User: The target is the ribosomal processing cysteine protease Prp from Ferroacidibacillus organovorans.

Target sequence: MIRVTVTRNENQTIERVVVSGHAGAGPLGFDLVCAGVSTLVVTCVNSIERLTGLHLNEVERDGYVRFDVPQSRDAQLLAEGMLIGVQDMEREYGAHITLRTMGKNK

Starting nanobody, numbered sequentially along the chain: QVQLVESGGGLVQPGGSLRLSCVDSRSGILVALSNWYRQAPGKERELVAALIYGFGANYADSVKGRFTISRDNAKNTVYLQMRDLKPEDTAVYYCNLALSVFDPNAPWGQGTQVTVSS

Backbone model:
Amino acid sequence: MIRVTVTRNENQTIERVVVSGHAGAGPLGFDLVCAGVSTLVVTCVNSIERLTGLHLNEVERDGYVRFDVPQSRDAQLLAEGMLIGVQDMEREYGAHITLRTMGKNK
Amino acid sequence: QVQLVESGGGLVQPGGSLRLSCVDSRSGILVALSNWYRQAPGKERELVAALIYGFGANYADSVKGRFTISRDNAKNTVYLQMRDLKPEDTAVYYCNLALSVFDPNAPWGQGTQVTVSS
């Protein structure tokens, strides 16, 4: 199960994204669901850094990614774009992906 | 521009170990997939190990437990640690680092030869 957790501020901007887990398995290197989510995350992080120069304090390890989303308008737009992609994948692969939104107290 | 340089191959006896390196000339960019492939003479290229950003590593059944893929971001280098090598591991080993799952232009290096003599 892939879990994408979005923490939003009181004004509904994105503060933090956490991605965890494994897709429900497939042969070596062919788990398209994991690879798809990884592509969305990598594109988002790379795009924010390259286009805005802002840093996301990204932490990655086996089965876990966490990054903070800067409060700039452009960073927020790029992160919202990533989440649309995750929502679309959840619609198609809901047995493998869960997207959840939380307030800062969680 | 983008260049991948594999190294660390060589001749080794069965049961031996080698550590392959793949140096990426790109700086400061995350990649979604870090892969090692191998190709033995007369055979098709096969995926040996894949490191999926955020989700860990997957291995071919034939190497599971013996090979470990890892990445050192400070050195822009992907490693394949090979232990308990067998004659059937003899092949040219290639790395492939893809920005996305749909990167048809992901670069390949020239490869590094691994020979396990029996």
């Amino acid at each position: 199960m892939i879990r994408v957790t979005v923490t939003r501020n009181e004004n509904q901007t994105i503060e933090r994204v956490v991605v965890s887990g494994h897709a429900g398995a497939g042969p070596l290197g062919f788990d398209l669901v994991c690879a798809g989510v990884s592509t969305l995350v990598v594109t988002c992080v790379n795009s924010i850094e390259r286009l805005t120069g802002l840093h996301l304090n990204e932490v990655e390890r086996d089965g876990y990614v966490r990054f903070d989303v800067p409060q700039s308008r452009d960073a927020q737009l790029l992160a919202e774009g990533m989440l649309i992609g995750v929502q679309d994948m959840e619609r198609e692969y809901g047995a493998h992906i869960t997207l959840r939104t939380m307030g800062k107290n969680k | 521009q983008v260049q991948l340089v594999e190294s660390g191959g060589g001749l080794v006896q069965p049961g031996g170990s080698l550590r392959l390196s793949c140096v990426d000339s790109r700086s400061g960019i995350l990649v979604a997939l870090s892969n090692w492939y191998r190709q033995a003479p007369g055979k098709e290229r096969e995926l040996v190990a894949a490191l999926i950003y955020g989700f860990g590593a997957n291995y071919a059944d034939s190497v599971k437990g013996r090979f470990t893929i890892s990445r050192d971001n400070a050195k822009n280098t992907v490693y394949l640690q090979m232990r308990d090598l067998k004659p059937e591991d003899t092949a040219v080993y290639y790395c492939n680092l893809a920005l996305s799952v749909f990167d048809p232009n992901a670069p390949w290096g020239q490869g590094t030869q691994v020979t396990v003599s029996s």

Expert: All structures and binding changes here are computed, and none is confirmed by measurement.

User: Trial 1 is F55Y/N58L in the binder's CDR2. F55 sits among the target's I2, V19, G21, H22, C34, V37 and S38, while N58 has no steady contact. What happens?

Expert: The pair gives a large predicted loss, so the starting design remains the parent. No reliable pose emerges. A hydroxyl may suit that mostly nonpolar pocket poorly, but either substitution could be responsible.

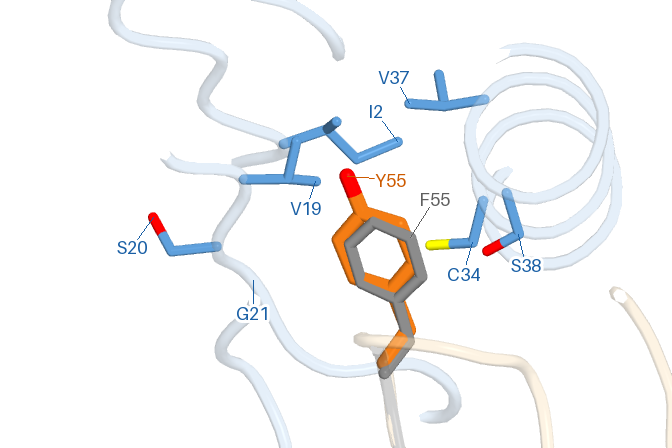
F55Y near target V19, C34, V37 and S38, with the old side chain gray, the new one orange and target residues blue. Each close-up shows one of several predicted models, with close polar atoms joined by dashes; some don't hold up in repeat predictions, and the text doesn't count them.

User: Trial 2 tries F55W in the same pocket. How does it fare?

Expert: It is computed to be unfavorable and is dropped. W55 hydrogen-bonds to target S38 and the C34 backbone, but leaves V37. The binder's G54 and G56 lose backbone hydrogen bonds to target Y64 and D62, suggesting that the larger ring displaces the loop.

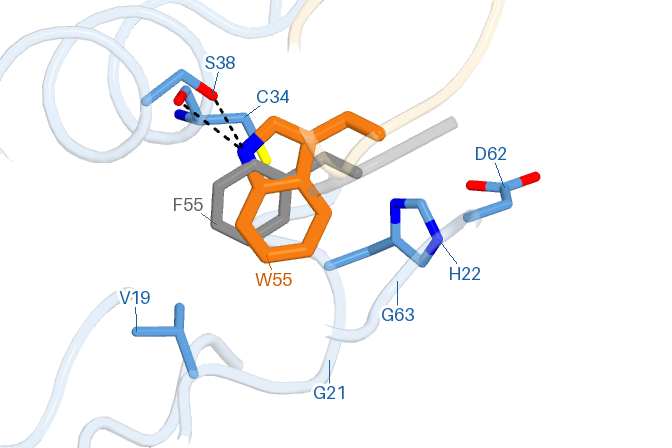
F55W with target V19, H22, C34 and S38.

User: Trial 3 is V101P in CDR3. The valine touches target A35, and its backbone hydrogen-bonds to target T39.

Expert: This is a predicted gain, and P101 joins the parent. The proline has no steady contact and binder S100 leaves target T39, although binder A32 now reaches target V42. The contacts don't explain the gain; proline may stiffen the loop in a useful shape.

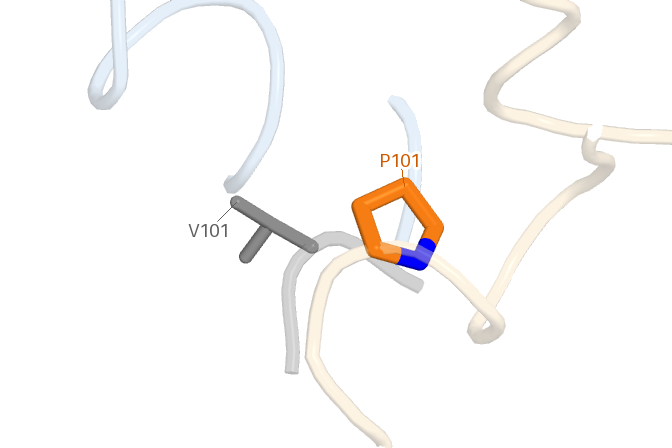
V101P, with the old binder laid onto the new pose and no target residue close enough to draw.

User: What about I29R, in trial 4? This CDR1 isoleucine lies against target N46 and R50.

Expert: The substitution is computed to be favorable and is kept. R29 forms salt bridges with target E49 and E58, while binder Y53 gives up its hydrogen bond to E58. A long, positive side chain probably suits this acidic patch better than a hydrocarbon.

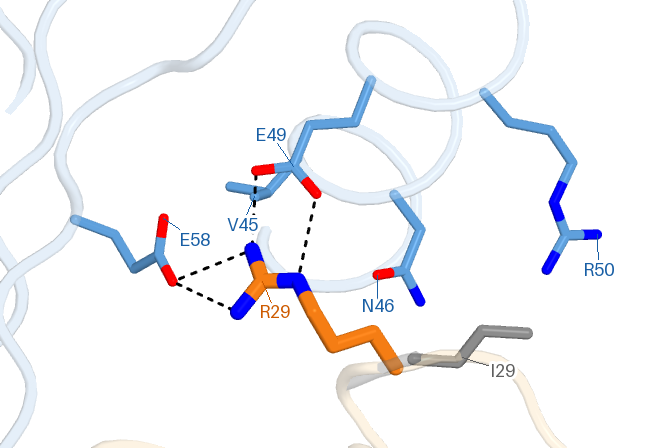
I29R with target N46, E49, R50 and E58.

User: Trial 5 makes G54L in CDR2. The glycine's backbone hydrogen-bonds to target E60, G63 and Y64.

Expert: A loss is predicted, so glycine stays. L54 adds packing against target V19, G63, Y64 and V65, but the backbone bond to Y64 disappears, as does binder I52's contact with target C34. Close backbone pairing seems to matter more here than added bulk.

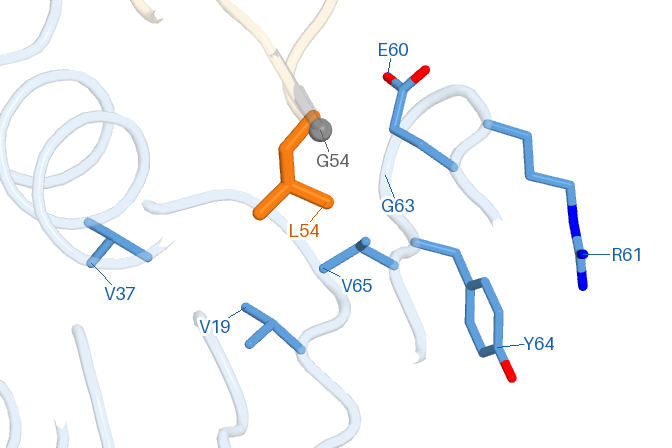
G54L with target V19, E60, G63, Y64 and V65.

User: Trial 6 combines L99S/P101V in CDR3. L99 grazes target G29 and A35, and P101 only brushes target F30.

Expert: Together they are computed to be unfavorable, and the parent stands. S99 skims target T39, and V101 regains target A35. The result fits the earlier preference for proline, though L99S may contribute.

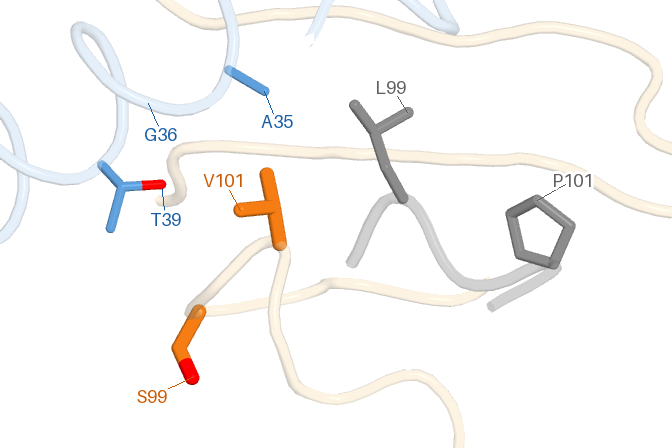
L99S/P101V with target A35, G36 and T39, the old binder laid onto the new pose.

User: In trial 7, R29L replaces the arginine that pairs with target E49 and E58. What follows?

Expert: A predicted loss follows, and R29 stays. Leucine rests against target N46 and R50, as isoleucine did. That packing apparently cannot replace the salt bridges.

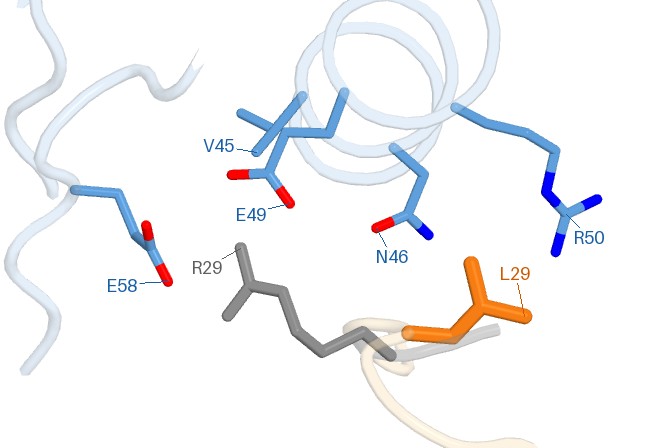
R29L with target N46, E49, R50 and E58.

User: Trial 8 is G28S/L33F in CDR1. G28 lightly touches target N46 and R50, and L33 contacts target A35.

Expert: The pair yields a predicted gain and is carried forward. S28 sits against N46 and hydrogen-bonds to R50, while F33 keeps the A35 contact. Binder A32 and I52 lose target T39 and C34, respectively. The serine's new bond is a plausible cause, but neither substitution is tested alone.

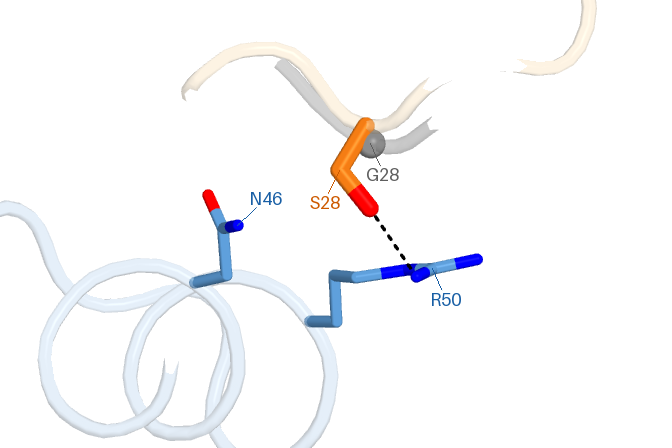
G28S with target N46 and R50.

User: Trial 9 tries P104R, at a CDR3 position with no steady target contact.

Expert: It is computed to be unfavorable and is discarded. Arginine finds no lasting partner either, so contacts offer no explanation. The proline may help shape the loop.

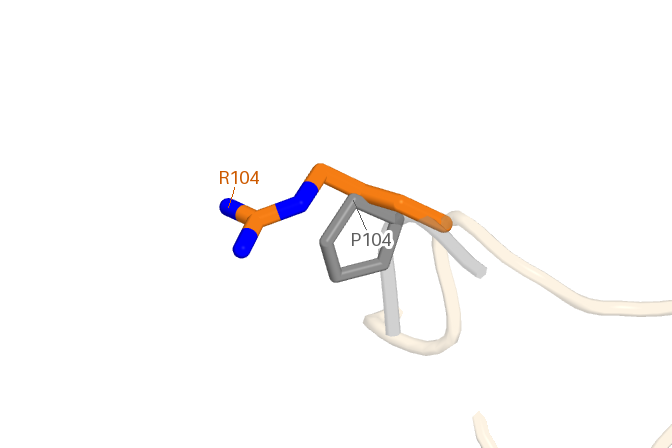
P104R, with no target residue close enough to draw.

User: And trial 10, N105D? This CDR3 asparagine also lacks a steady contact.

Expert: Predicted binding is essentially unchanged, and the parent keeps N105. D105 also stays clear of the target, which may be why its charge matters little. Binder F102 loses its contact with target F30 at no evident cost.

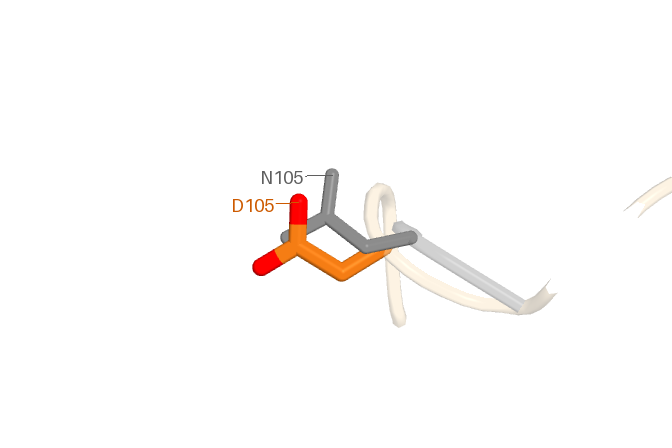
N105D, with no target residue near enough to show.

User: Trial 11 spans the CDRs with F33R/A50P/S100D. F33 touches target A35, A50 grazes target G29, and S100 has no steady partner.

Expert: The combination is computed to be favorable and becomes the parent. R33 touches target G29 and hydrogen-bonds to its backbone, and P50 settles against the same glycine. D100 makes no steady contact, and binder F55 loses target S38. Glycine leaves its backbone accessible, so a better grip on that loop is a likely reason, though the credit cannot be divided from this trial.

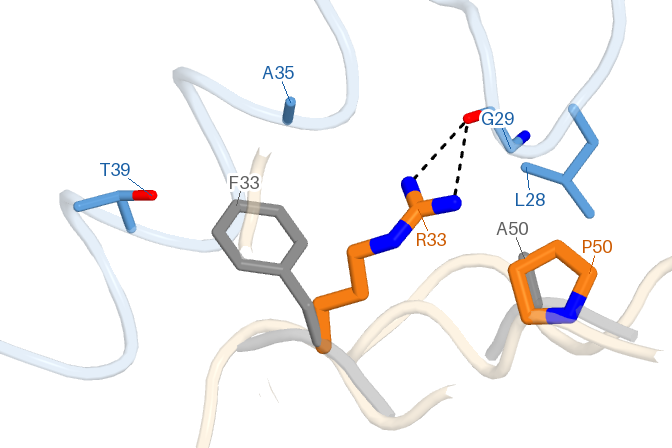
F33R and A50P with target L28, G29, A35 and T39.

User: Trial 12 is R33L/Y53L. R33 holds target G29. Y53, in CDR2, lies against target V42, E60 and V65, with a backbone hydrogen bond to S38.

Expert: The predicted loss is large, and both are rejected. L33 merely brushes target A35, while L53 keeps its other contacts but loses V65. Binder P50 and framework residue L47 also leave target G29 and F30. Loosening both areas probably outweighs new packing elsewhere.

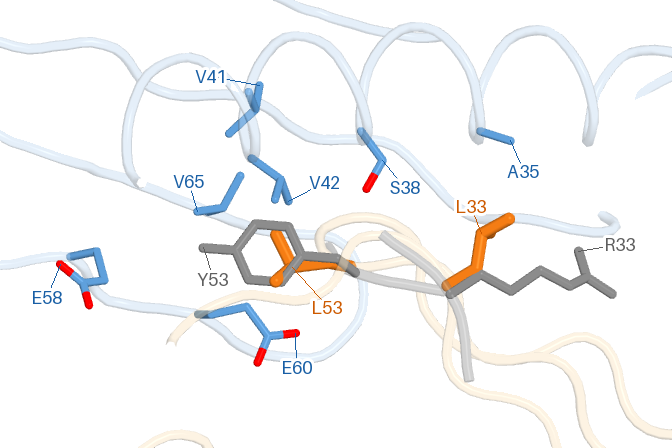
Y53L and R33L with target A35, S38, V42, E60 and V65.

User: Trial 13 makes R33L alone, again replacing the arginine at target G29.

Expert: This is computed to be unfavorable, so R33 stays. Leucine only grazes target A35 and cannot donate the hydrogen bond, and binder I52 loses G29 too. The milder loss suggests that Y53L adds its own harm in trial 12.

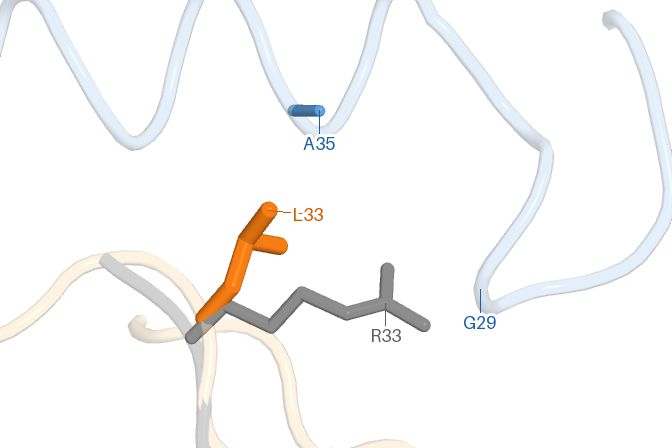
R33L with target G29 and A35.

User: Trial 14 is F55T/N58L. In this parent, F55 contacts target I2, G21, H22, C34 and V37, with a backbone hydrogen bond to H22. N58 now touches target L28 and hydrogen-bonds to its backbone.

Expert: A large loss is predicted, and the parent is retained. The pose shifts: T55 pairs with the target's A23 backbone but no longer reaches I2 or V37, and L58 moves to target A23 and D31. Binder R33 trades target G29 for a salt bridge with D31. An underfilled pocket and the missing N58 bond could both contribute.

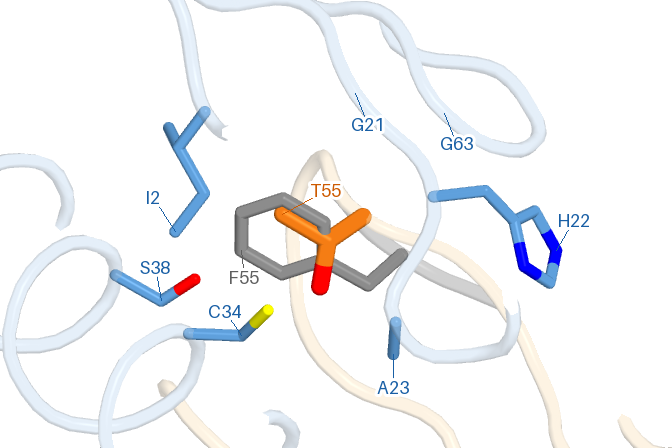
F55T with target I2, G21, H22, A23 and C34.

User: Trial 15 tries R29I, putting the original residue in place of the arginine bridging target E49 and E58.

Expert: It brings a large predicted loss and is not kept. I29 hardly reaches target N46 and R50, and binder S28 loses its hold on both. Beyond supplying salt bridges, R29 may therefore keep CDR1 in position.

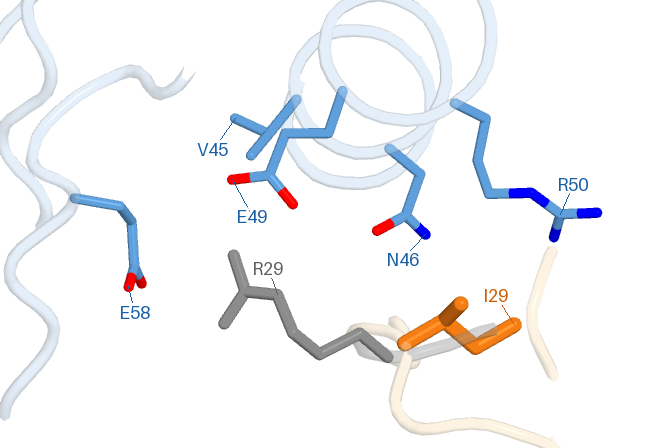
R29I with target N46, E49, R50 and E58.

User: What does P50S do in trial 16? The CDR2 proline rests against target G29.

Expert: It is computed to be strongly unfavorable, so P50 remains. Serine has no steady contact, binder R33 lets go of G29, and binder L47 leaves target F30. The rigid, nonpolar ring probably organizes this whole patch.

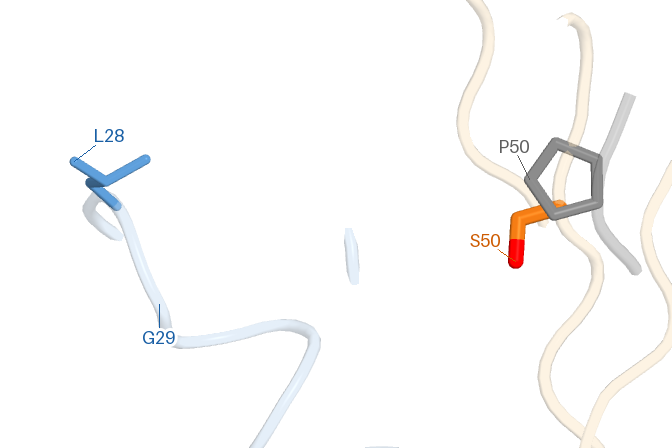
P50S with target L28 and G29.

User: Trial 17 is F55Y by itself, in the pocket formed by target I2, G21, H22, C34 and V37.

Expert: The prediction is a loss, and F55 stays. Y55 still touches I2, H22 and C34, but loses G21, V37 and the backbone bond to H22. As with tryptophan, the pocket seems to accommodate a larger, more polar ring poorly.

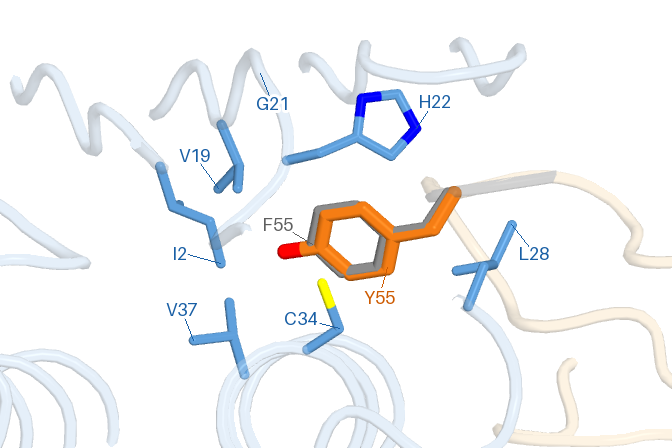
F55Y with target I2, G21, H22, C34 and V37.

User: Trial 18 pairs R33M/G54P. R33 hydrogen-bonds to the target's G29 backbone, and G54 to target E60, G63 and Y64.

Expert: They are computed to be unfavorable and are dropped. M33 only skims target A35. P54 touches Y64 and V65 and keeps the G63 bond, but loses those to E60 and Y64. Methionine cannot replace arginine's hydrogen bond and proline has no backbone NH, so either could be the cause.

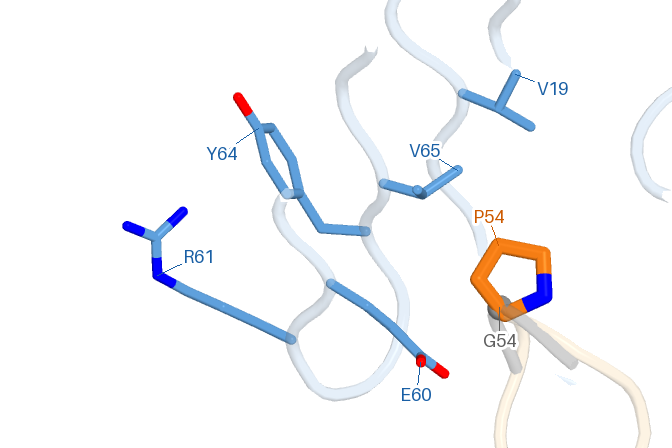
G54P with target V19, E60, Y64 and V65.

User: Which design comes out best?

Expert: The one from trial 11, carrying G28S/I29R/L33R/A50P/S100D/V101P. It shows a large predicted gain over the start, with a confidently modelled interface.

Final sequence: QVQLVESGGGLVQPGGSLRLSCVDSRSSRLVARSNWYRQAPGKERELVAPLIYGFGANYADSVKGRFTISRDNAKNTVYLQMRDLKPEDTAVYYCNLALDPFDPNAPWGQGTQVTVSS

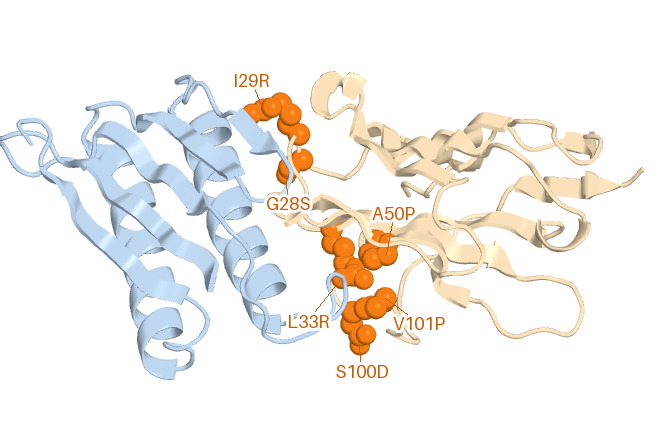
The final complex, with the target pale blue, the binder pale orange and side chains that differ from the start as orange spheres.

User: What does this target want from a binder?

Expert: In CDR1, the predictions favor a positive side chain, R29, for target E49 and E58. Beside it, S28 bonds to target R50 and L30 covers target V42 and V45. In CDR2 they favor an aromatic Y53 reaching target V65, glycine at 54 for backbone pairing, and phenylalanine at 55 for the pocket around target I2, C34 and V37.

The target's L28 to F30 loop is best met by a long hydrogen-bond donor, R33, and a rigid P50, with binder L47, I52, N58, P101 and F102 alongside. Proline is favored at 101 and 104 for reasons the contacts leave unclear, and D100's contribution is unknown.

The predictions argue against aliphatic residues at 29 or 33, serine at 50, bulk at 54 and larger rings at 55. New contacts tend not to pay when they cost the salt bridges or CDR2's backbone pairing.